# A minibinder for Bitis acidic phospholipase A2 CM-II

The target is acidic phospholipase A2 CM-II from Bitis.

Target sequence: DLTQFGNMINKMGQSVFDYIYYGCYCGWGGQGKPRDATDRCCFVHDCCYGKMGTYDTKWTSYKYEFQDGDIICGDKDPQKKELCECDRVAAICFANSRNTYNSKYFGYSSSKCTETEQC

Starting binder: VLEEIREEMEELEDELRRLYHRRRRRAGRMSEEEEREEVREMVRVARRLEALMREYERAKRQQ

Predicted starting complex, target first:
């Protein structure tokens, strides 16, 4: 669920606050081209959720663990496992992209998000 | 207690959504001071949402 994703972000060393409203895709599903590597993490995450159709990606809880700096998606339900993997990939992506994070993209105006990129 | 936290989180997300759309409508028409005030408002709501996410995780563990 949403808070499990937030916990993954924290465990990978980042603040959830930094990603609530960033670029064209972080926070709310968006439009346009991702602005940077961090925004692309969010774009991919949005695409990942989109593949799950009408599944309740925000509030469905899954089983997961932290082990040796990694996130282990061990839920036996295939859809819950898939949801966990969407969140895991994004949390790792945020950490890997931290060096180019730029606060100028926090609260970024959606009017600048044109030429929507396809999943 | 979990349902109440979830409802408050959804209310804060709706508020962020309203701020996002208002900012879109006002793009290019805000003074520098108005833009700073919008950023302060977004920060306040985002910080509260972050705190509730931690409360939700705590409440789940006590259950």
């Amino acid at each position: 669920d949403l808070t499990q994703f937030g916990n993954m972000i924290n465990k990978m060393g980042q603040s959830v606050f930094d990603y609530i409203y960033y670029g064209c895709y972080c926070g709310w599903g968006g439009q346009g081209k991702p602005r940077d590597a961090t925004d692309r993490c969010c774009f991919v995450h949005d695409c990942c959720y989109g593949k799950m159709g009408t599944y309740d990606t925000k509030w469905t809880s899954y089983k997961y663990e932290f082990q040796d700096g990694d996130i282990i998606c061990g839920d036996k339900d295939p859809q819950k496992k898939e949801l966990c993997e969407c969140d895991r990939v994004a949390a790792i992506c945020f950490a890997n992209s931290r060096n180019t994070y730029n606060s100028k993209y926090f609260g970024y105006s959606s009017s600048k998000c044109t030429e929507t990129e396809q999943c | 207690v979990l349902e109440e936290i979830r409802e408050e989180m959804e209310e804060l997300e709706d508020e962020l959504r309203r701020l996002y759309h208002r900012r879109r409508r006002r793009a290019g028409r805000m003074s520098e001071e108005e833009e700073r005030e919008e950023v302060r408002e977004m920060v306040r709501v985002a910080r509260r949402l972050e705190a509730l996410m931690r409360e939700y995780e705590r409440a789940k563990r006590q259950q």

All structures and outcomes here are computed predictions, and none has been measured.

## Around the target's N-terminal helix

Introducing p.Arg17Glu and p.Met53Leu into the starting binder, our first baseline, lowers its predicted affinity. Binder Arg17 originally rests on target Trp28, and Met53 on target Leu2, Thr3 and Val16. The mutant cannot be placed reliably, so the charge reversal and the shorter side chain both remain suspects.

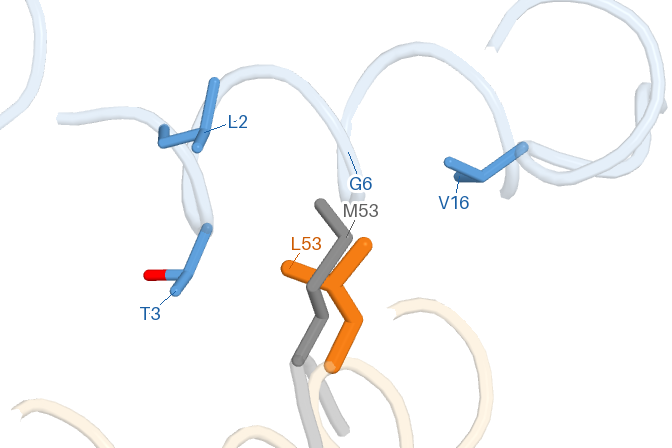
p.Met53Leu beside target Leu2, Thr3, Gly6 and Val16, with the old side chain gray, the new one orange and target residues blue. Here and below, any dashes link polar atoms that lie close in one sampled model; only those that persist from model to model count as bonds in the text.

The pair p.Met42Thr and p.Lys60Gln is likely detrimental to binding. In the baseline, Met42 leans on target Tyr21, and Lys60 forms a salt bridge with target Asp1. Threonine offers less nonpolar surface and glutamine has no charge, but the mutant's geometry is too uncertain to confirm either explanation.

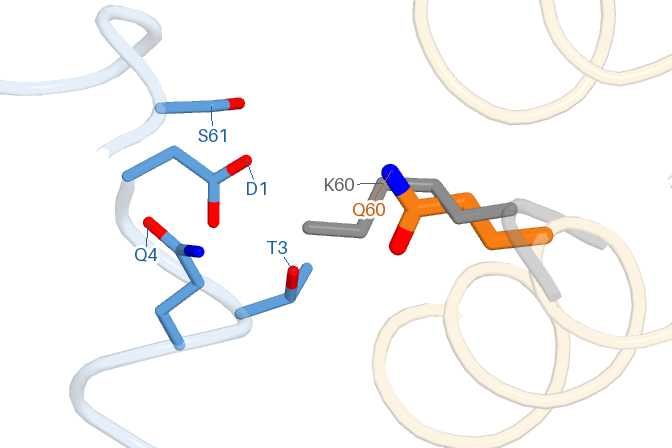
p.Lys60Gln near target Asp1, Thr3, Gln4 and Ser61.

With p.Arg6Lys, p.Glu10Leu and p.Glu57Tyr, predicted affinity comes out about even, and the baseline stays. Binder positions 6 and 10 still meet target Trp59, though leucine cannot keep glutamate's hydrogen bond. Tyr57 removes a negative charge near target Asp1 and trades hydrogen bonds to target Thr3 and Gln4 for others to Asn7 and Tyr64. Gains and losses may cancel.

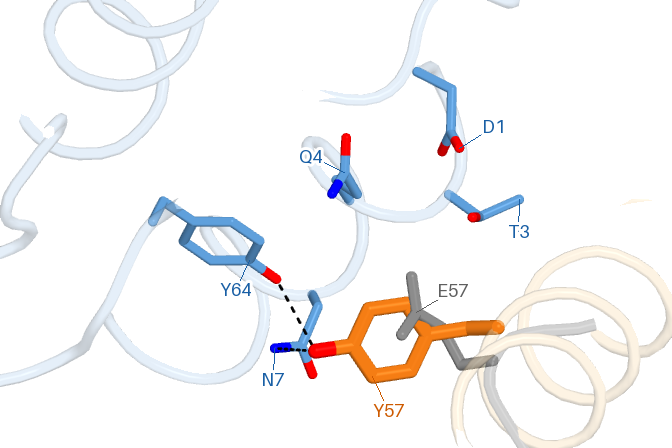
p.Glu57Tyr among target Asp1, Thr3, Gln4, Asn7 and Tyr64.

Changing the binder by p.Glu13Gly and p.Arg47Asn impairs modelled binding. Baseline Glu13 pairs with target Lys58, while Arg47 lies against target Phe17. No dependable pose emerges, but glycine may loosen the first helix, and asparagine lacks arginine's long stem for covering an aromatic ring.

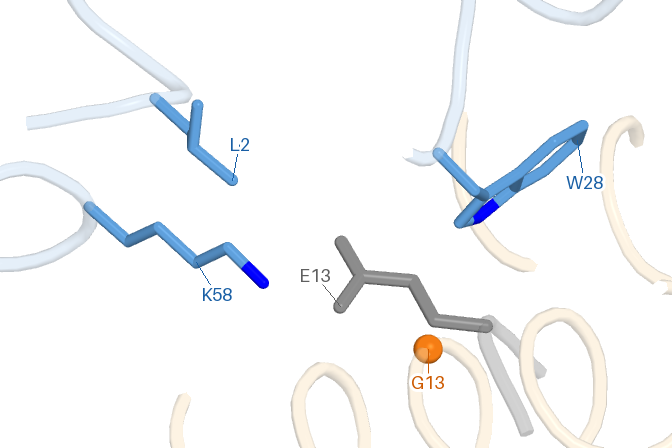
p.Glu13Gly with target Leu2, Trp28 and Lys58.

## From target Tyr21 across to Leu2

With p.Tyr20Lys, p.Val43Ala and p.Glu57Leu, the interaction is predicted to be strongly favoured, and this mutant becomes the baseline. Binder Lys20 still touches target Tyr21 but leaves Ser110, which now hydrogen-bonds to binder Arg24. Ala43 keeps valine's contacts with target Phe17 and Phe106. Leu57 settles against target Asn7, plausibly relieving repulsion from Asp1, although no single mutation can take the credit.

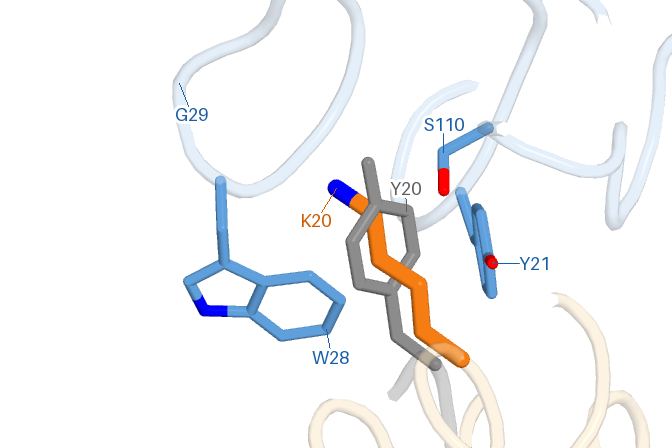
p.Tyr20Lys beside target Tyr21, Trp28, Gly29 and Ser110.

On this prediction, p.Met42Ile and p.Glu50Asp would make binding stronger, and both are carried forward. Binder Ile42 retains target Tyr21 and exchanges Gly107 for Phe106, perhaps fitting its branched side chain well against the rings. The shorter Asp50 stays against target Phe17 but, in this model, loses glutamate's hydrogen bonds. Elsewhere, binder Arg23 gains one to target Tyr21.

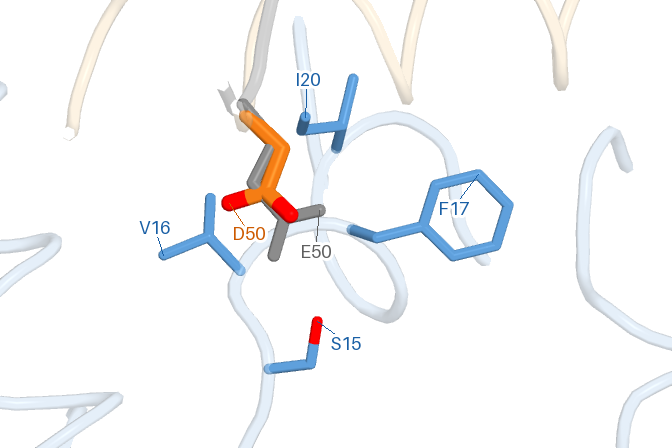
p.Glu50Asp near target Ser15, Val16, Phe17 and Ile20.

Introducing p.Leu49Phe and p.Met53Leu raises predicted affinity, giving a new baseline. The larger Phe49 keeps target Ile20 and reaches Leu2, while binder Leu53 gives up Leu2 to sit on target Thr3, Gly6 and Val16. Together they seem to cover this nonpolar patch better. Leu53 also appeared in the first mutant, so that setback probably reflects its accompanying residues.

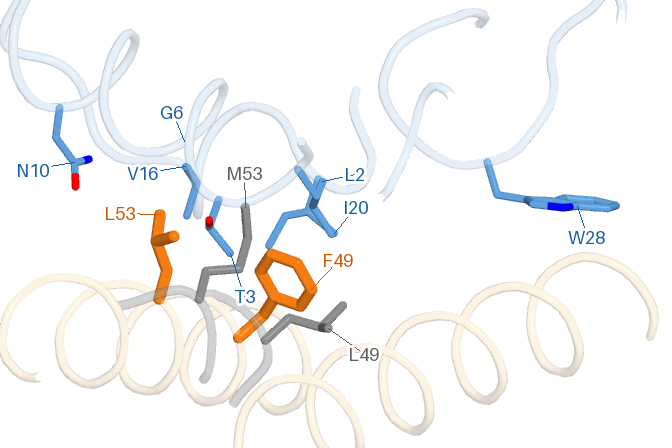
p.Leu49Phe and p.Met53Leu with target Leu2, Thr3, Gly6, Val16 and Ile20.

The set p.Ile42Trp, p.Leu53Tyr and p.Leu57Tyr is likely very detrimental to binding. In the baseline, Ile42 meets target Tyr21 and Phe106, Leu53 lies over target Gly6, and Leu57 touches target Asn7. The mutant finds no convincing placement, possibly because these sites cannot take so much aromatic bulk at once.

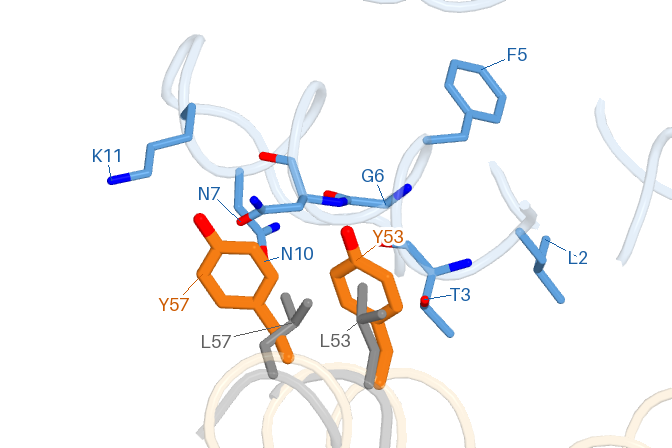
p.Leu53Tyr and p.Leu57Tyr, overlaid on the baseline pose, near target Leu2, Thr3, Gly6 and Asn7.

## The Phe17 patch and the Gly107 loop of the target

The computed affinity of the p.Glu10Tyr, p.Ala46Met and p.Leu53Asp mutant comes out far behind. Baseline Glu10 hydrogen-bonds to target Trp59, and Ala46 tucks against target Phe17 and Ile20. The new contacts are uncertain, but methionine could crowd that spot, and Asp53 would put a charge against target Val16.

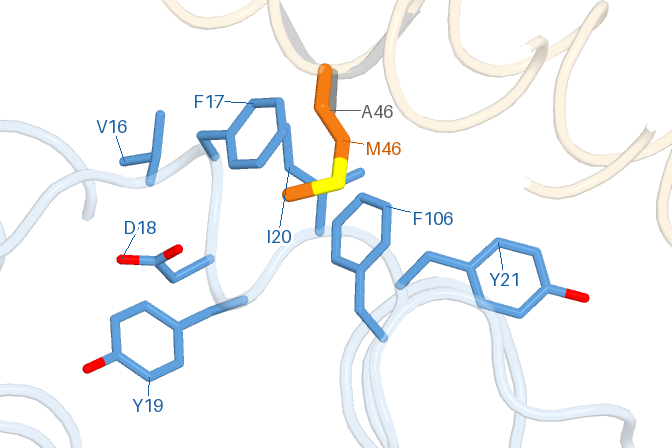
p.Ala46Met, overlaid on the baseline pose, beside target Phe17, Ile20, Tyr21 and Phe106.

Changing the binder by p.Arg23Lys and p.Leu57Glu impairs predicted binding. Lys23 touches target Ser109 but loses arginine's hydrogen bonds to target Tyr21 and the Gly107 backbone. Glu57 only grazes target Thr3 and Asn7, giving up leucine's packing on Asn7. Either loss could matter.

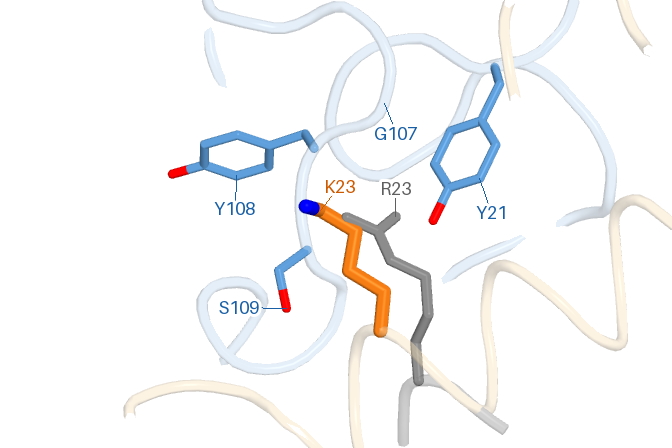
p.Arg23Lys with target Tyr21, Gly107, Tyr108 and Ser109.

With p.Arg23Val and p.Ala46Trp, the interaction is expected to be strongly disfavoured, and the complex cannot be modelled with confidence. Valine cannot supply arginine's hydrogen bonds to target Tyr21 and Gly107. Tryptophan probably overfills alanine's space beside target Phe17 and Ile20.

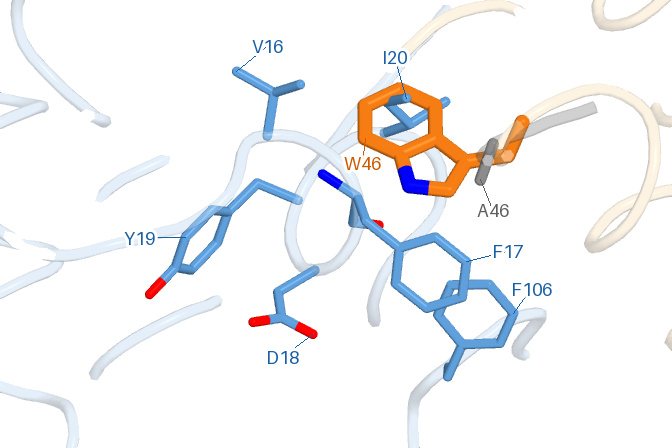
p.Ala46Trp, overlaid on the baseline pose, near target Val16, Phe17, Ile20 and Phe106.

On this prediction, p.Leu16Lys and p.Asp50Glu would make binding much weaker. Binder Glu50 hydrogen-bonds to target Ser15 and touches Val16, as Asp50 does in the current baseline. Binder Leu16 only skims target Ile20 and Tyr21, whereas Lys16 presses on Ile20, Gly27 and Trp28. Added contact does not explain the loss, though burying an unpaired charge might.

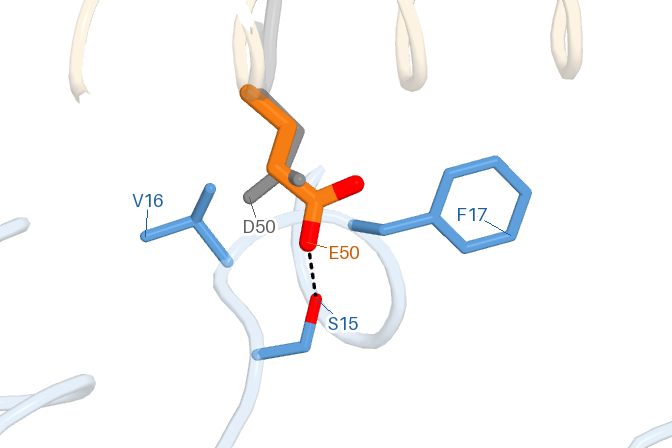
p.Asp50Glu beside target Ser15, Val16 and Phe17.

Introducing p.Glu13Pro, p.Ala46Gln and p.Asp50Ala sharply reduces predicted affinity and leaves no trustworthy pose. The mutations remove the side chains that bond to target Lys58 and Ser15. Proline may also distort the binder's first helix, and glutamine brings polar bulk to the spot beside target Phe17.

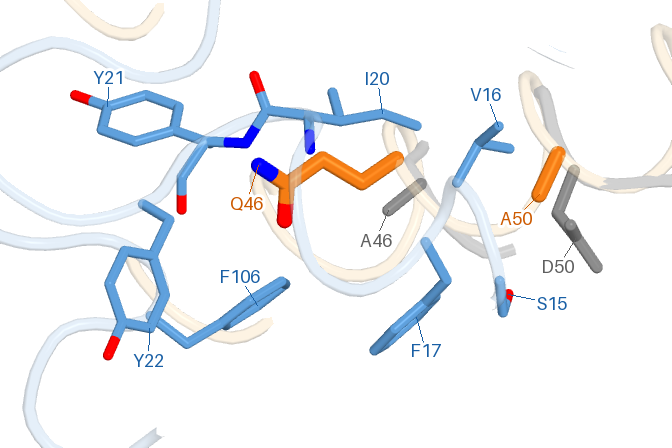
p.Asp50Ala and p.Ala46Gln, overlaid on the baseline pose, with target Ser15, Val16, Phe17 and Ile20.

Together, p.Arg23Phe, p.Arg47Tyr and p.Leu53Lys are likely very harmful to binding. They replace the binder's hydrogen-bond donor to target Tyr21 and Gly107, its arginine on target Phe17, and its leucine over target Gly6 and Val16. The mutant's position is unresolved, but lysine, like aspartate earlier, may be too polar for position 53.

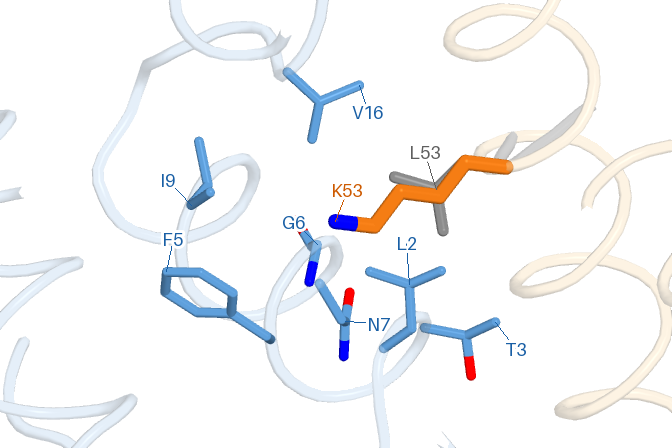
p.Leu53Lys, overlaid on the baseline pose, among target Leu2, Thr3, Gly6 and Val16.

## Target Ile20 and the rim

With p.Leu16Asp, p.Arg24Ala and p.Phe49Met, the modelled interaction is heavily disfavoured. Binder Asp16 merely brushes target Tyr21 and Trp28, and position 24 stays marginal at target Ser110. Met49 keeps target Ile20 but loses Leu2, and binder Arg23 loses its hydrogen bond to target Tyr21. Reduced packing and another charge at position 16 are both plausible causes.

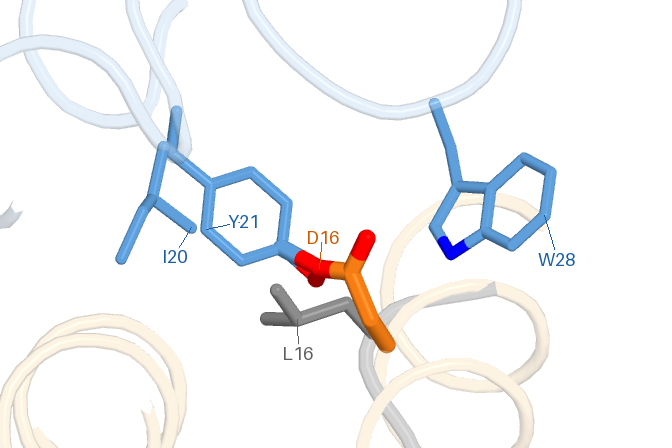
p.Leu16Asp near target Ile20, Tyr21 and Trp28.

On this prediction, p.Arg23Lys and p.Tyr56Phe would leave binding about the same, so neither is kept. Binder Lys23 again forfeits arginine's hydrogen bonds, this time resting on target Gly107 and Ser109, while Phe56 meets target Thr3 as tyrosine did. This hints that p.Leu57Glu was the costlier mutation when it accompanied p.Arg23Lys.

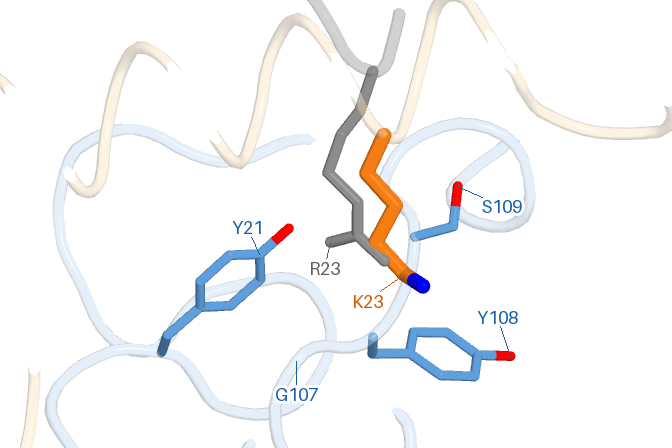
p.Arg23Lys beside target Tyr21, Gly107, Tyr108 and Ser109.

With p.Glu13Leu, p.Ala59Val and p.Arg61Ala, predicted affinity comes out ahead, and all three join the baseline. Binder position 13 trades its salt bridge with target Lys58 for packing against target Ile20, where binder Leu16 now also settles. Better nonpolar coverage is a reasonable explanation, although positions 59 and 61, which make no lasting target contact, could contribute indirectly.

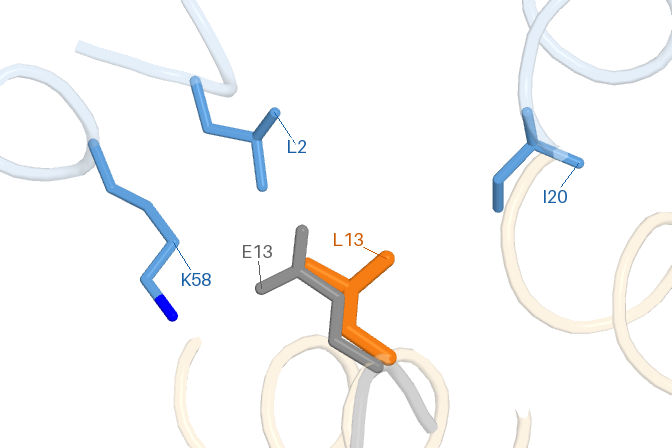
p.Glu13Leu with target Leu2, Ile20 and Lys58.

Changing the binder by p.Arg24Thr, p.Arg47Phe and p.Tyr56Leu greatly impairs predicted binding. Position 24 switches its hydrogen bond from target Gln31 to Ser110, while Phe47 and Leu56 still meet target Phe17 and Thr3, respectively. These local changes explain little. Binder Leu13 and Asp50, however, lose their packing on target Ile20 and Val16, suggesting a wider shift in fit.

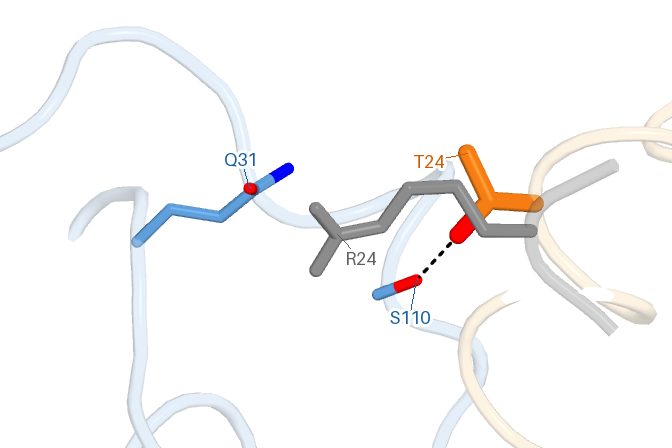
p.Arg24Thr near target Gln31 and Ser110.

## The whole interface

The best design is the baseline that acquired p.Glu13Leu, p.Ala59Val and p.Arg61Ala, and it is predicted to bind far better than the start. It also carries p.Tyr20Lys, p.Met42Ile, p.Val43Ala, p.Leu49Phe, p.Glu50Asp, p.Met53Leu and p.Glu57Leu.

Final binder: VLEEIREEMEELLDELRRLKHRRRRRAGRMSEEEEREEVREIARVARRFDALLREYLRVKAQQ

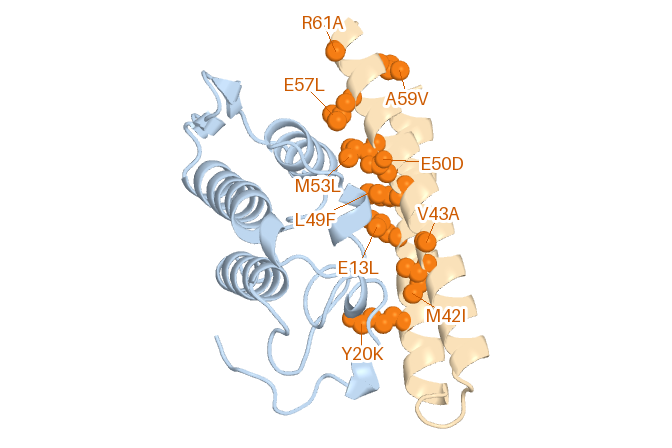
The final complex, with the target pale blue, the binder pale orange and side chains that differ from the start as orange spheres.

Because the mutations come in groups, individual preferences remain inferences. The predictions favour a closely fitted nonpolar core: binder Leu13, Leu16 and Phe49 around target Ile20, Leu53 over target Gly6 and Val16, and Ile42 against target Tyr21 and Phe106. Small side chains at binder positions 43 and 46 suit target Phe17, and leucine looks preferable to glutamate at 57.

Around that core, the favoured design keeps hydrogen bonds from binder Glu10, Arg23, Arg24 and Asp50 to target Trp59, Tyr21, Gln31 and Ser15, respectively, though lysine appears tolerable at 23. It also retains Arg47 on target Phe17 and an aromatic ring at 56 on target Thr3. The predictions argue against charge at binder positions 16 and 53, helix-breaking residues at 13, and bulky side chains at 46.